The target is a response regulator of the kind that pairs a CheY-like receiver domain with a winged-helix DNA-binding domain, and the chain shown may cover only one domain.

Target sequence: MKNLAKTILLVEDNSDDEELTRIAFEESRLANELVVVRDGEEALDYLFGTGRHAGRDLDNMPQLILLDLKLPKVNGHEVLERIRADARTRYIPVVVLTTSSEESDLLGSYDLGANSFIQKPVDFVSFIEAVRQVGAYWLVLNANAPH

The binder is a helical miniprotein of 72 residues.

Starting sequence: SEAEAEFYWILNNMPFSPSSRQILRELLEASKRFLERVRKRVSKERYEEIRERIWESLVLFALRQLAKDANQ

The site on the target has a hydrophobic middle formed by Leu20, Ile23, Pro121, Phe124 and Val125. Around it lie the acidic Asp16, Asp17, Glu19, Glu26, Glu27, Asp123 and Glu129, and a stretch of accessible backbone runs from Gln119 to Pro121. The binder meets this surface with its second and third helices.

All structures and changes in binding described here are computed, and none has been checked by experiment. Each round makes one or more swaps in the parent, the best binder design so far.

## Round 1: positions 37, 54 and 61

The first variant has tyrosine in place of Arg37, histidine in place of Ile54 and serine in place of Phe61. On the target, the arginine touches Ile23 and forms salt bridges with Glu26 and Glu27, the isoleucine meets Asp123, and the phenylalanine lies against Glu129 and Arg132.

Predicted affinity decreases. Tyr37 keeps only the contact with target Ile23, His54 grazes the surface, and Ser61 hydrogen-bonds to target Glu129. The lost salt bridges are a plausible cost, though the three swaps cannot be separated.

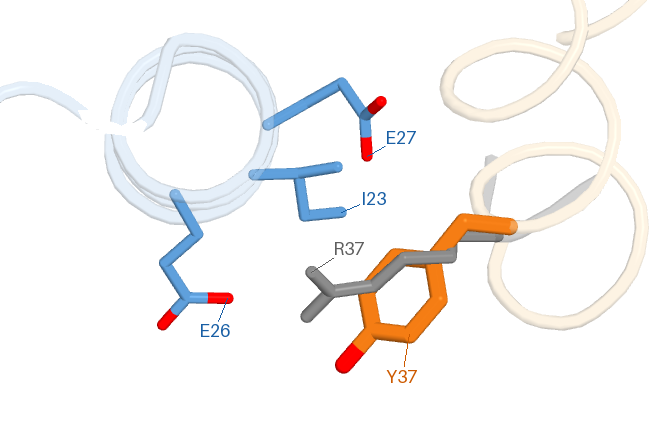
Tyrosine (orange, the new side chain) in place of Arg37 (gray, the old), with target Ile23, Glu26 and Glu27 in blue. Here and below, any dashes link polar atoms that lie close in one sampled model; some don't hold up in repeat predictions, and the text doesn't count them.

## Round 2: position 49

Glutamine goes in place of Glu49, which rests against target Pro121. The variant comes out ahead in the prediction and becomes the parent. Gln49 makes the same contact, so the gain may come from removing a negative charge that faces an acidic surface.

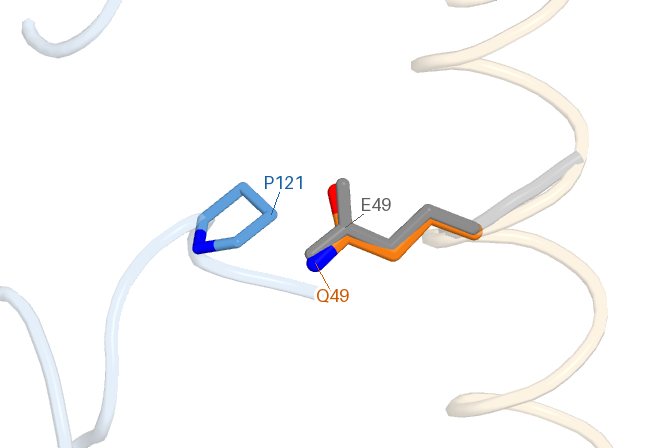
Glutamine in place of Glu49, beside target Pro121.

## Round 3: positions 30, 57 and 58

This round puts isoleucine in place of both Ala30 and Ser57, and valine in place of Leu58. The alanine touches target Phe124, and the other two touch target Val125.

The modelled interaction gets much weaker, and no reliable bound arrangement emerges. Three β-branched side chains, which fork close to the backbone, may strain the helices or spoil a close fit.

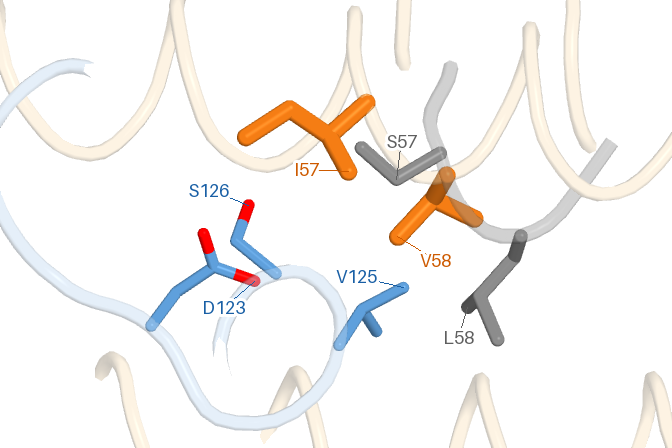
Isoleucine in place of Ser57 and valine in place of Leu58, with target Asp123, Val125 and Ser126.

## Round 4: position 57

Valine in place of Ser57 changes just one neighbor of target Val125. The swap is predicted to be harmful. That contact survives, so the cost may lie in putting a nonpolar, β-branched residue in a helix near the target's polar Asp123 and Ser126.

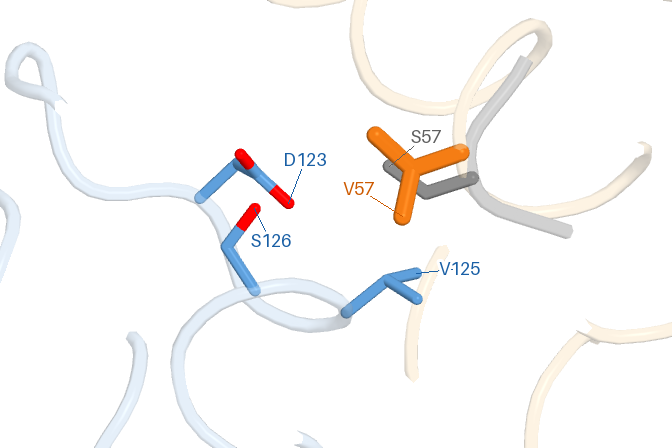
Valine in place of Ser57, with target Asp123, Val125 and Ser126.

## Round 5: position 61

Glutamine stands in place of Phe61, whose ring lies against target Glu129. Predicted affinity decreases. Gln61 hardly reaches that residue, suggesting that the broad ring supplies packing that a slimmer, polar chain cannot.

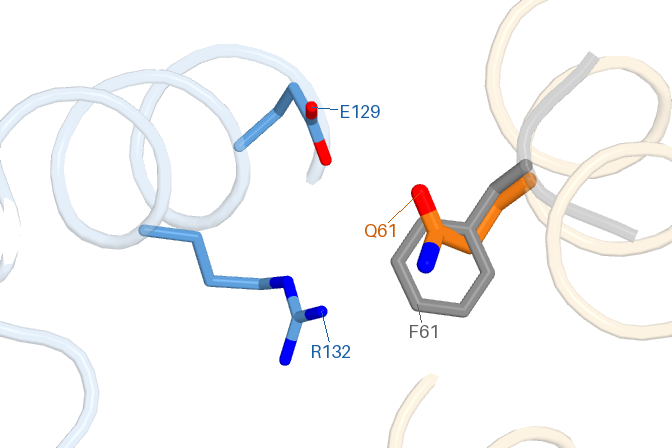
Glutamine in place of Phe61, near target Glu129 and Arg132.

## Round 6: positions 22, 37 and 38

The swaps are arginine in place of Gln22, leucine in place of Arg37 and isoleucine in place of Val38. Gln22 has no lasting partner, Arg37 touches target Ile23 and pairs with target Glu26 and Glu27, and Val38 meets target Leu20 and Ile23.

The variant comes out behind in the prediction. Arg22 finds no partner and both new hydrophobic residues keep the old packing, but the salt bridges vanish and binder Arg53 stops packing against target Pro121. Losing Arg37 is again a suspect, without being isolated.

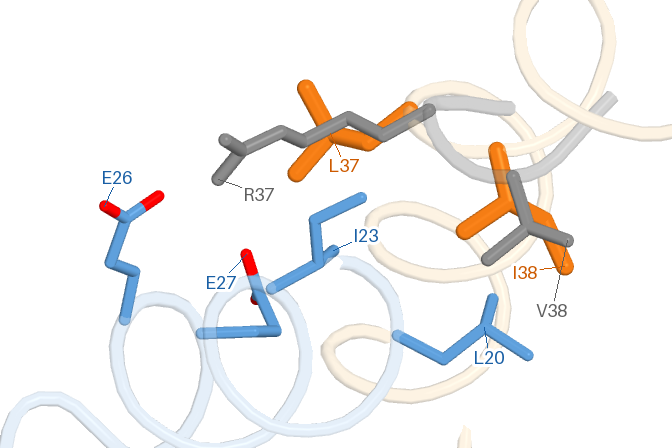
Leucine in place of Arg37 and isoleucine in place of Val38, with target Leu20, Ile23, Glu26 and Glu27.

## Round 7: position 23

Tyrosine goes in place of the binder's own Ile23, which has no regular contact with the target. The swap is predicted to be harmless, and the parent stays. Tyr23 hydrogen-bonds to target Arg132 and touches target Leu141, but why these additions bring no gain is unclear.

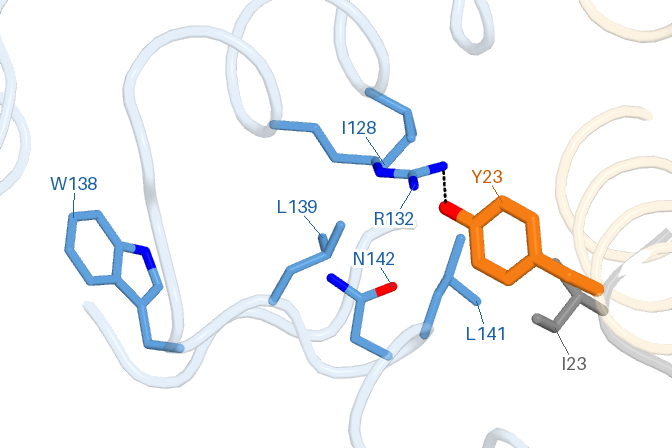
Tyrosine in place of binder Ile23, with target residues including Arg132 and Leu141.

## Round 8: positions 31, 33 and 53

This variant carries phenylalanine in place of Ser31, histidine in place of Arg33 and leucine in place of Arg53. Ser31 grazes target Phe124 and Val125, and Arg33 pairs with target Glu27. Arg53 hydrogen-bonds to the target backbone at Gln119, Lys120 and Pro121 while lying against Pro121 and Asp123.

Predicted affinity decreases sharply, leaving no trustworthy model of the complex. Leucine's side chain cannot make those hydrogen bonds, although crowding by Phe31 or the loss of Arg33 could also contribute.

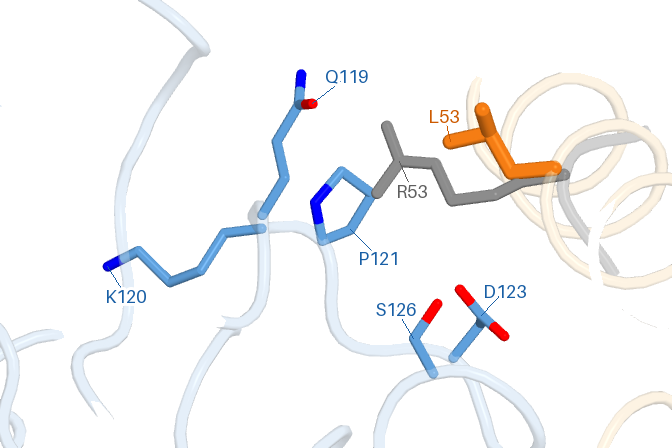
Leucine in place of Arg53, overlaid on the parent's pose, with target Gln119, Lys120, Pro121 and Asp123.

## Round 9: position 53

Tyrosine in place of Arg53 alters only the residue that bonds to that stretch of target backbone. The variant comes out far behind in the prediction, and its placement on the target is uncertain. A rigid, neutral ring probably cannot replace a flexible, positive chain with several hydrogen-bond donors.

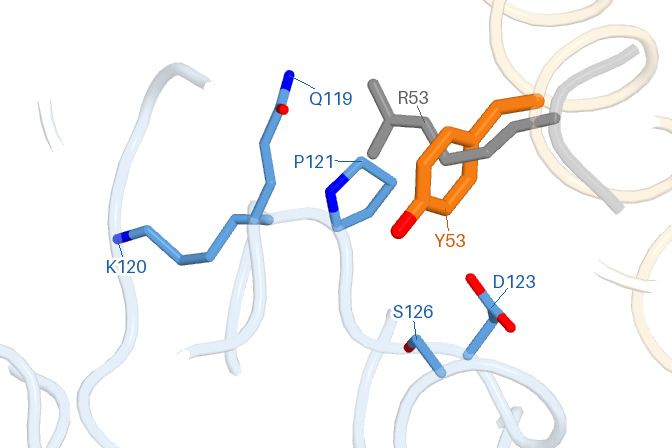
Tyrosine in place of Arg53, with target Gln119, Lys120, Pro121 and Asp123.

## Round 10: position 41

Isoleucine goes in place of Arg41, which lies along target Glu19 and forms a salt bridge with it. Predicted affinity holds about level, and the swap is not kept. Ile41 retains the packing without the charge, so this salt bridge seems to add little.

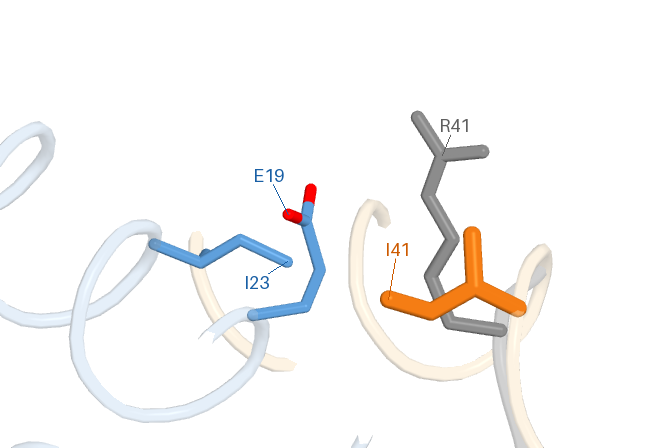
Isoleucine in place of Arg41, near target Glu19 and Ile23.

## Round 11: position 50

Valine stands in place of Ile50, which contacts target Leu20 and Pro121. The modelled interaction gets stronger, making this the new parent.

Val50 keeps both contacts, while binder Arg37, Arg41 and Val42 gain packing against target Glu26, Ile23 and Asp16, respectively. Trimming one carbon may let the helices settle closer to the site.

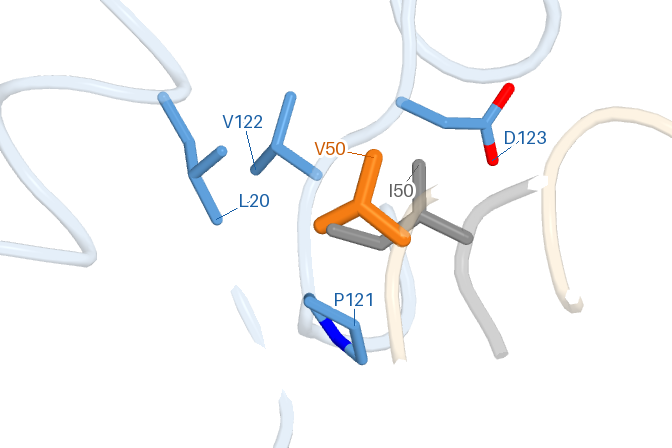
Valine in place of Ile50, with target Leu20, Pro121, Val122 and Asp123.

## Round 12: position 64

Lysine in place of Arg64 changes the salt-bridge partner of target Glu129. The modelled interaction is about as strong as before, so the parent stands. Lys64 forms the same bridge, suggesting that either positive group serves.

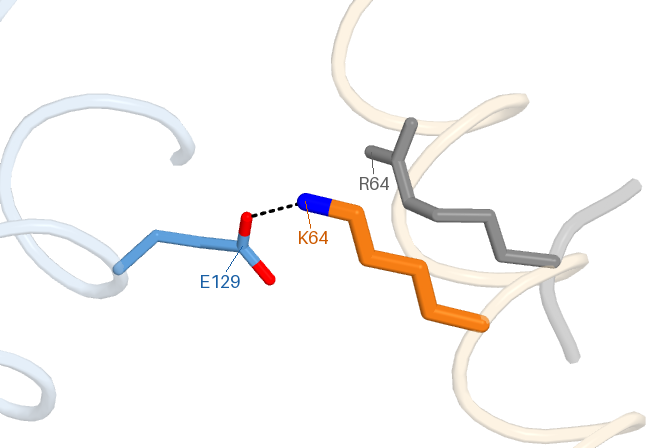
Lysine in place of Arg64, beside target Glu129.

## Round 13: positions 38, 54 and 68

The swaps are alanine in place of Val38, threonine in place of Ile54 and glutamate in place of Lys68. Val38 touches target Leu20 and Ile23, Ile54 touches target Asp123, and Lys68 has no consistent contact.

Together they are predicted to be helpful, and all three pass into the parent. Ala38 and Thr54 only brush their old partners, and Glu68 remains free. Target Leu20 gains contact with binder Phe34 and loses it with binder Arg46. Smaller neighbors may let the ring seat better, but no single swap can take the credit.

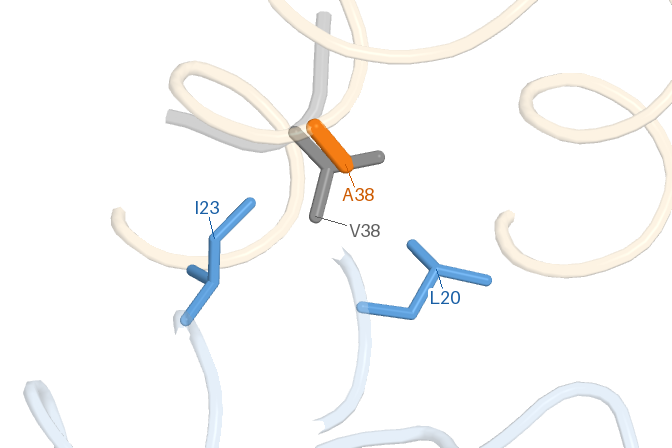
Alanine in place of Val38, with target Leu20 and Ile23.

## Round 14: positions 34, 53 and 64

This round puts lysine in place of Phe34, asparagine in place of Arg53 and histidine in place of Arg64. Phe34 spans target Leu20, Ile23, Ala24, Asp123 and Phe124, while Arg53 holds the target backbone and Arg64 pairs with target Glu129.

Predicted affinity decreases. Lys34 hydrogen-bonds to the target backbone but packs against only Ile23 and Phe124 there. Asn53 keeps a backbone bond to target Pro121 alone, His64 loses its partner, and binder Arg33 loses its salt bridge. Poorer hydrophobic cover and lost polar contacts probably share the blame.

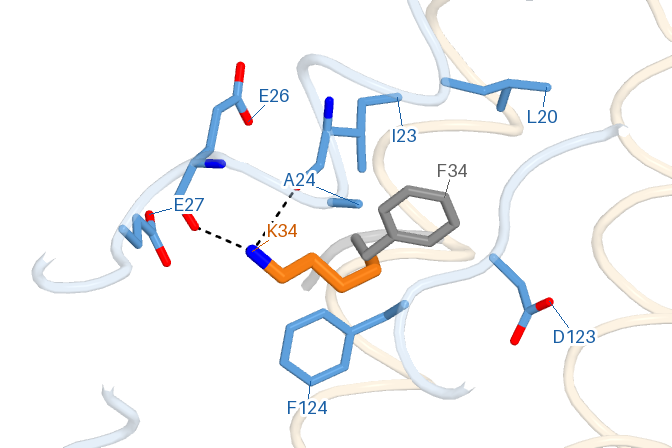
Lysine in place of Phe34, with target residues including Leu20, Ile23, Glu26 and Phe124.

## Round 15: position 26

Asparagine goes in place of the binder's Glu26, which has no stable target partner. The prediction is essentially unchanged, and the parent stays. Asn26 also finds no partner, so charge here may be too far from the site to matter.

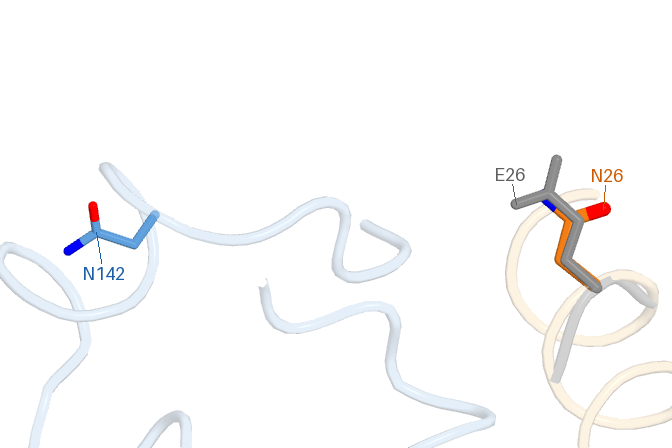
Asparagine in place of binder Glu26, with target Asn142.

## Round 16: position 53

Lysine stands in place of Arg53, the hydrogen-bond donor to the backbone of target Gln119, Lys120 and Pro121. The swap is predicted to be harmless but is not carried forward. Lys53 still bonds to target Gln119 and Pro121 and adds a salt bridge with target Asp123. Length and a positive, hydrogen-bonding tip appear to be what this position needs.

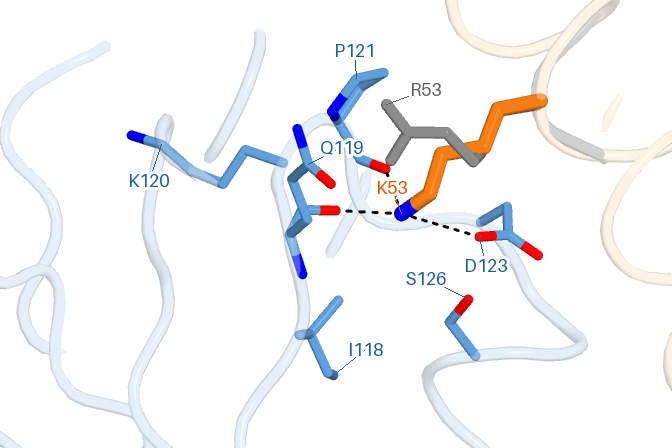
Lysine in place of Arg53, with target Gln119, Lys120, Pro121 and Asp123.

## Round 17: position 43

Glycine goes in place of Ser43, a loop residue that hydrogen-bonds to target Asp16 through both backbone and side chain. Predicted affinity barely moves, and serine is retained. Gly43 keeps the backbone bond, which suggests the hydroxyl is dispensable.

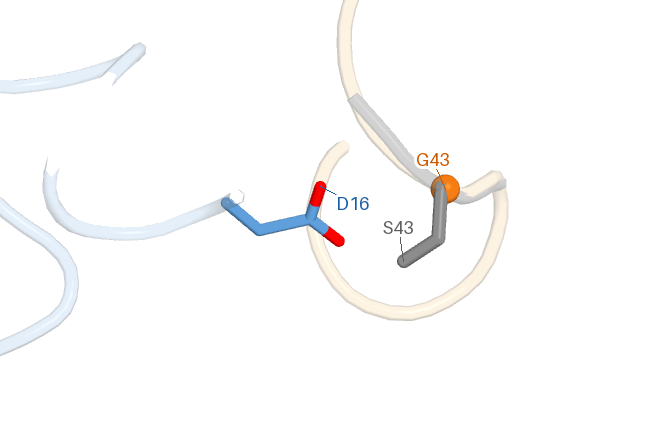
Glycine in place of Ser43, beside target Asp16.

## Round 18: position 57

Arginine stands in place of Ser57, which in this parent touches target Val125 and hydrogen-bonds to target Asp123 and Ser126. The variant comes out level in the prediction and is not adopted. Arg57 lies against target Asp123 and Val125 and keeps the bond to Ser126. Size alone therefore seems a less likely cause of valine's earlier cost than branching or lost polarity.

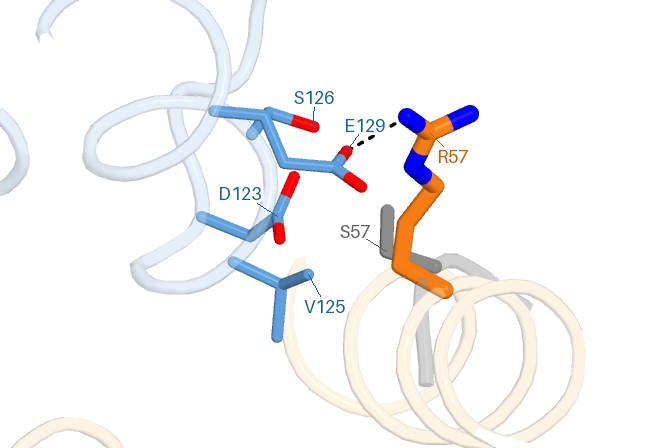
Arginine in place of Ser57, with target Asp123, Val125, Ser126 and Glu129.

## What the predictions favor

The best design is the variant from round 13, which differs from the start by Ala38, Gln49, Val50, Thr54 and Glu68. It comes out far ahead of the start in the prediction, with a confidently modelled interface.

Final sequence: SEAEAEFYWILNNMPFSPSSRQILRELLEASKRFLERARKRVSKERYEQVRERTWESLVLFALRQLAEDANQ

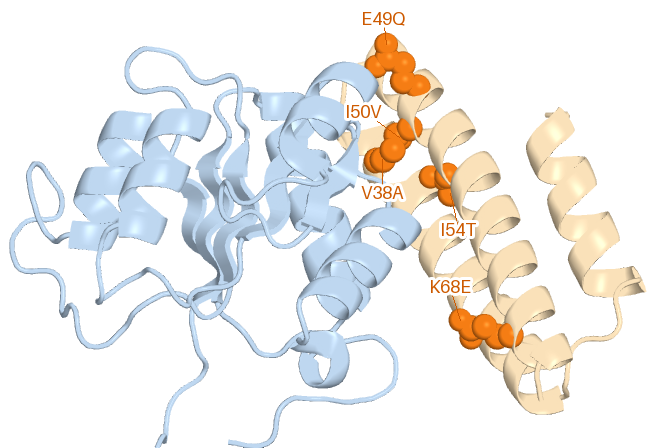
The final complex, with the target pale blue, the binder pale orange and the side chains that differ from the start as orange spheres.

The predictions favor a binder that covers the hydrophobic middle and meets the acidic rim with positive charge. Binder Phe34 sits over target Leu20, Ile23 and Phe124, while binder Leu27, Ala30, Leu58 and Phe61 extend the cover across target Phe124 and Val125. Position 53 needs arginine or lysine to reach the target backbone. Arg37, paired with target Glu26 and Glu27, looks worth keeping, though it is only replaced alongside other swaps. Either positive residue suits position 64, and the charge at 41 appears optional.

Elsewhere on the binder, the models prefer neutral glutamine at 49, compact valine at 50 and a polar side chain at 57. Smaller residues at 38 and 54 are favored as a set with Glu68. The choices to avoid are tyrosine at 53, valine at 57 and glutamine at 61, along with combinations that strip away Phe34 or put bulkier and β-branched side chains against target Phe124 and Val125.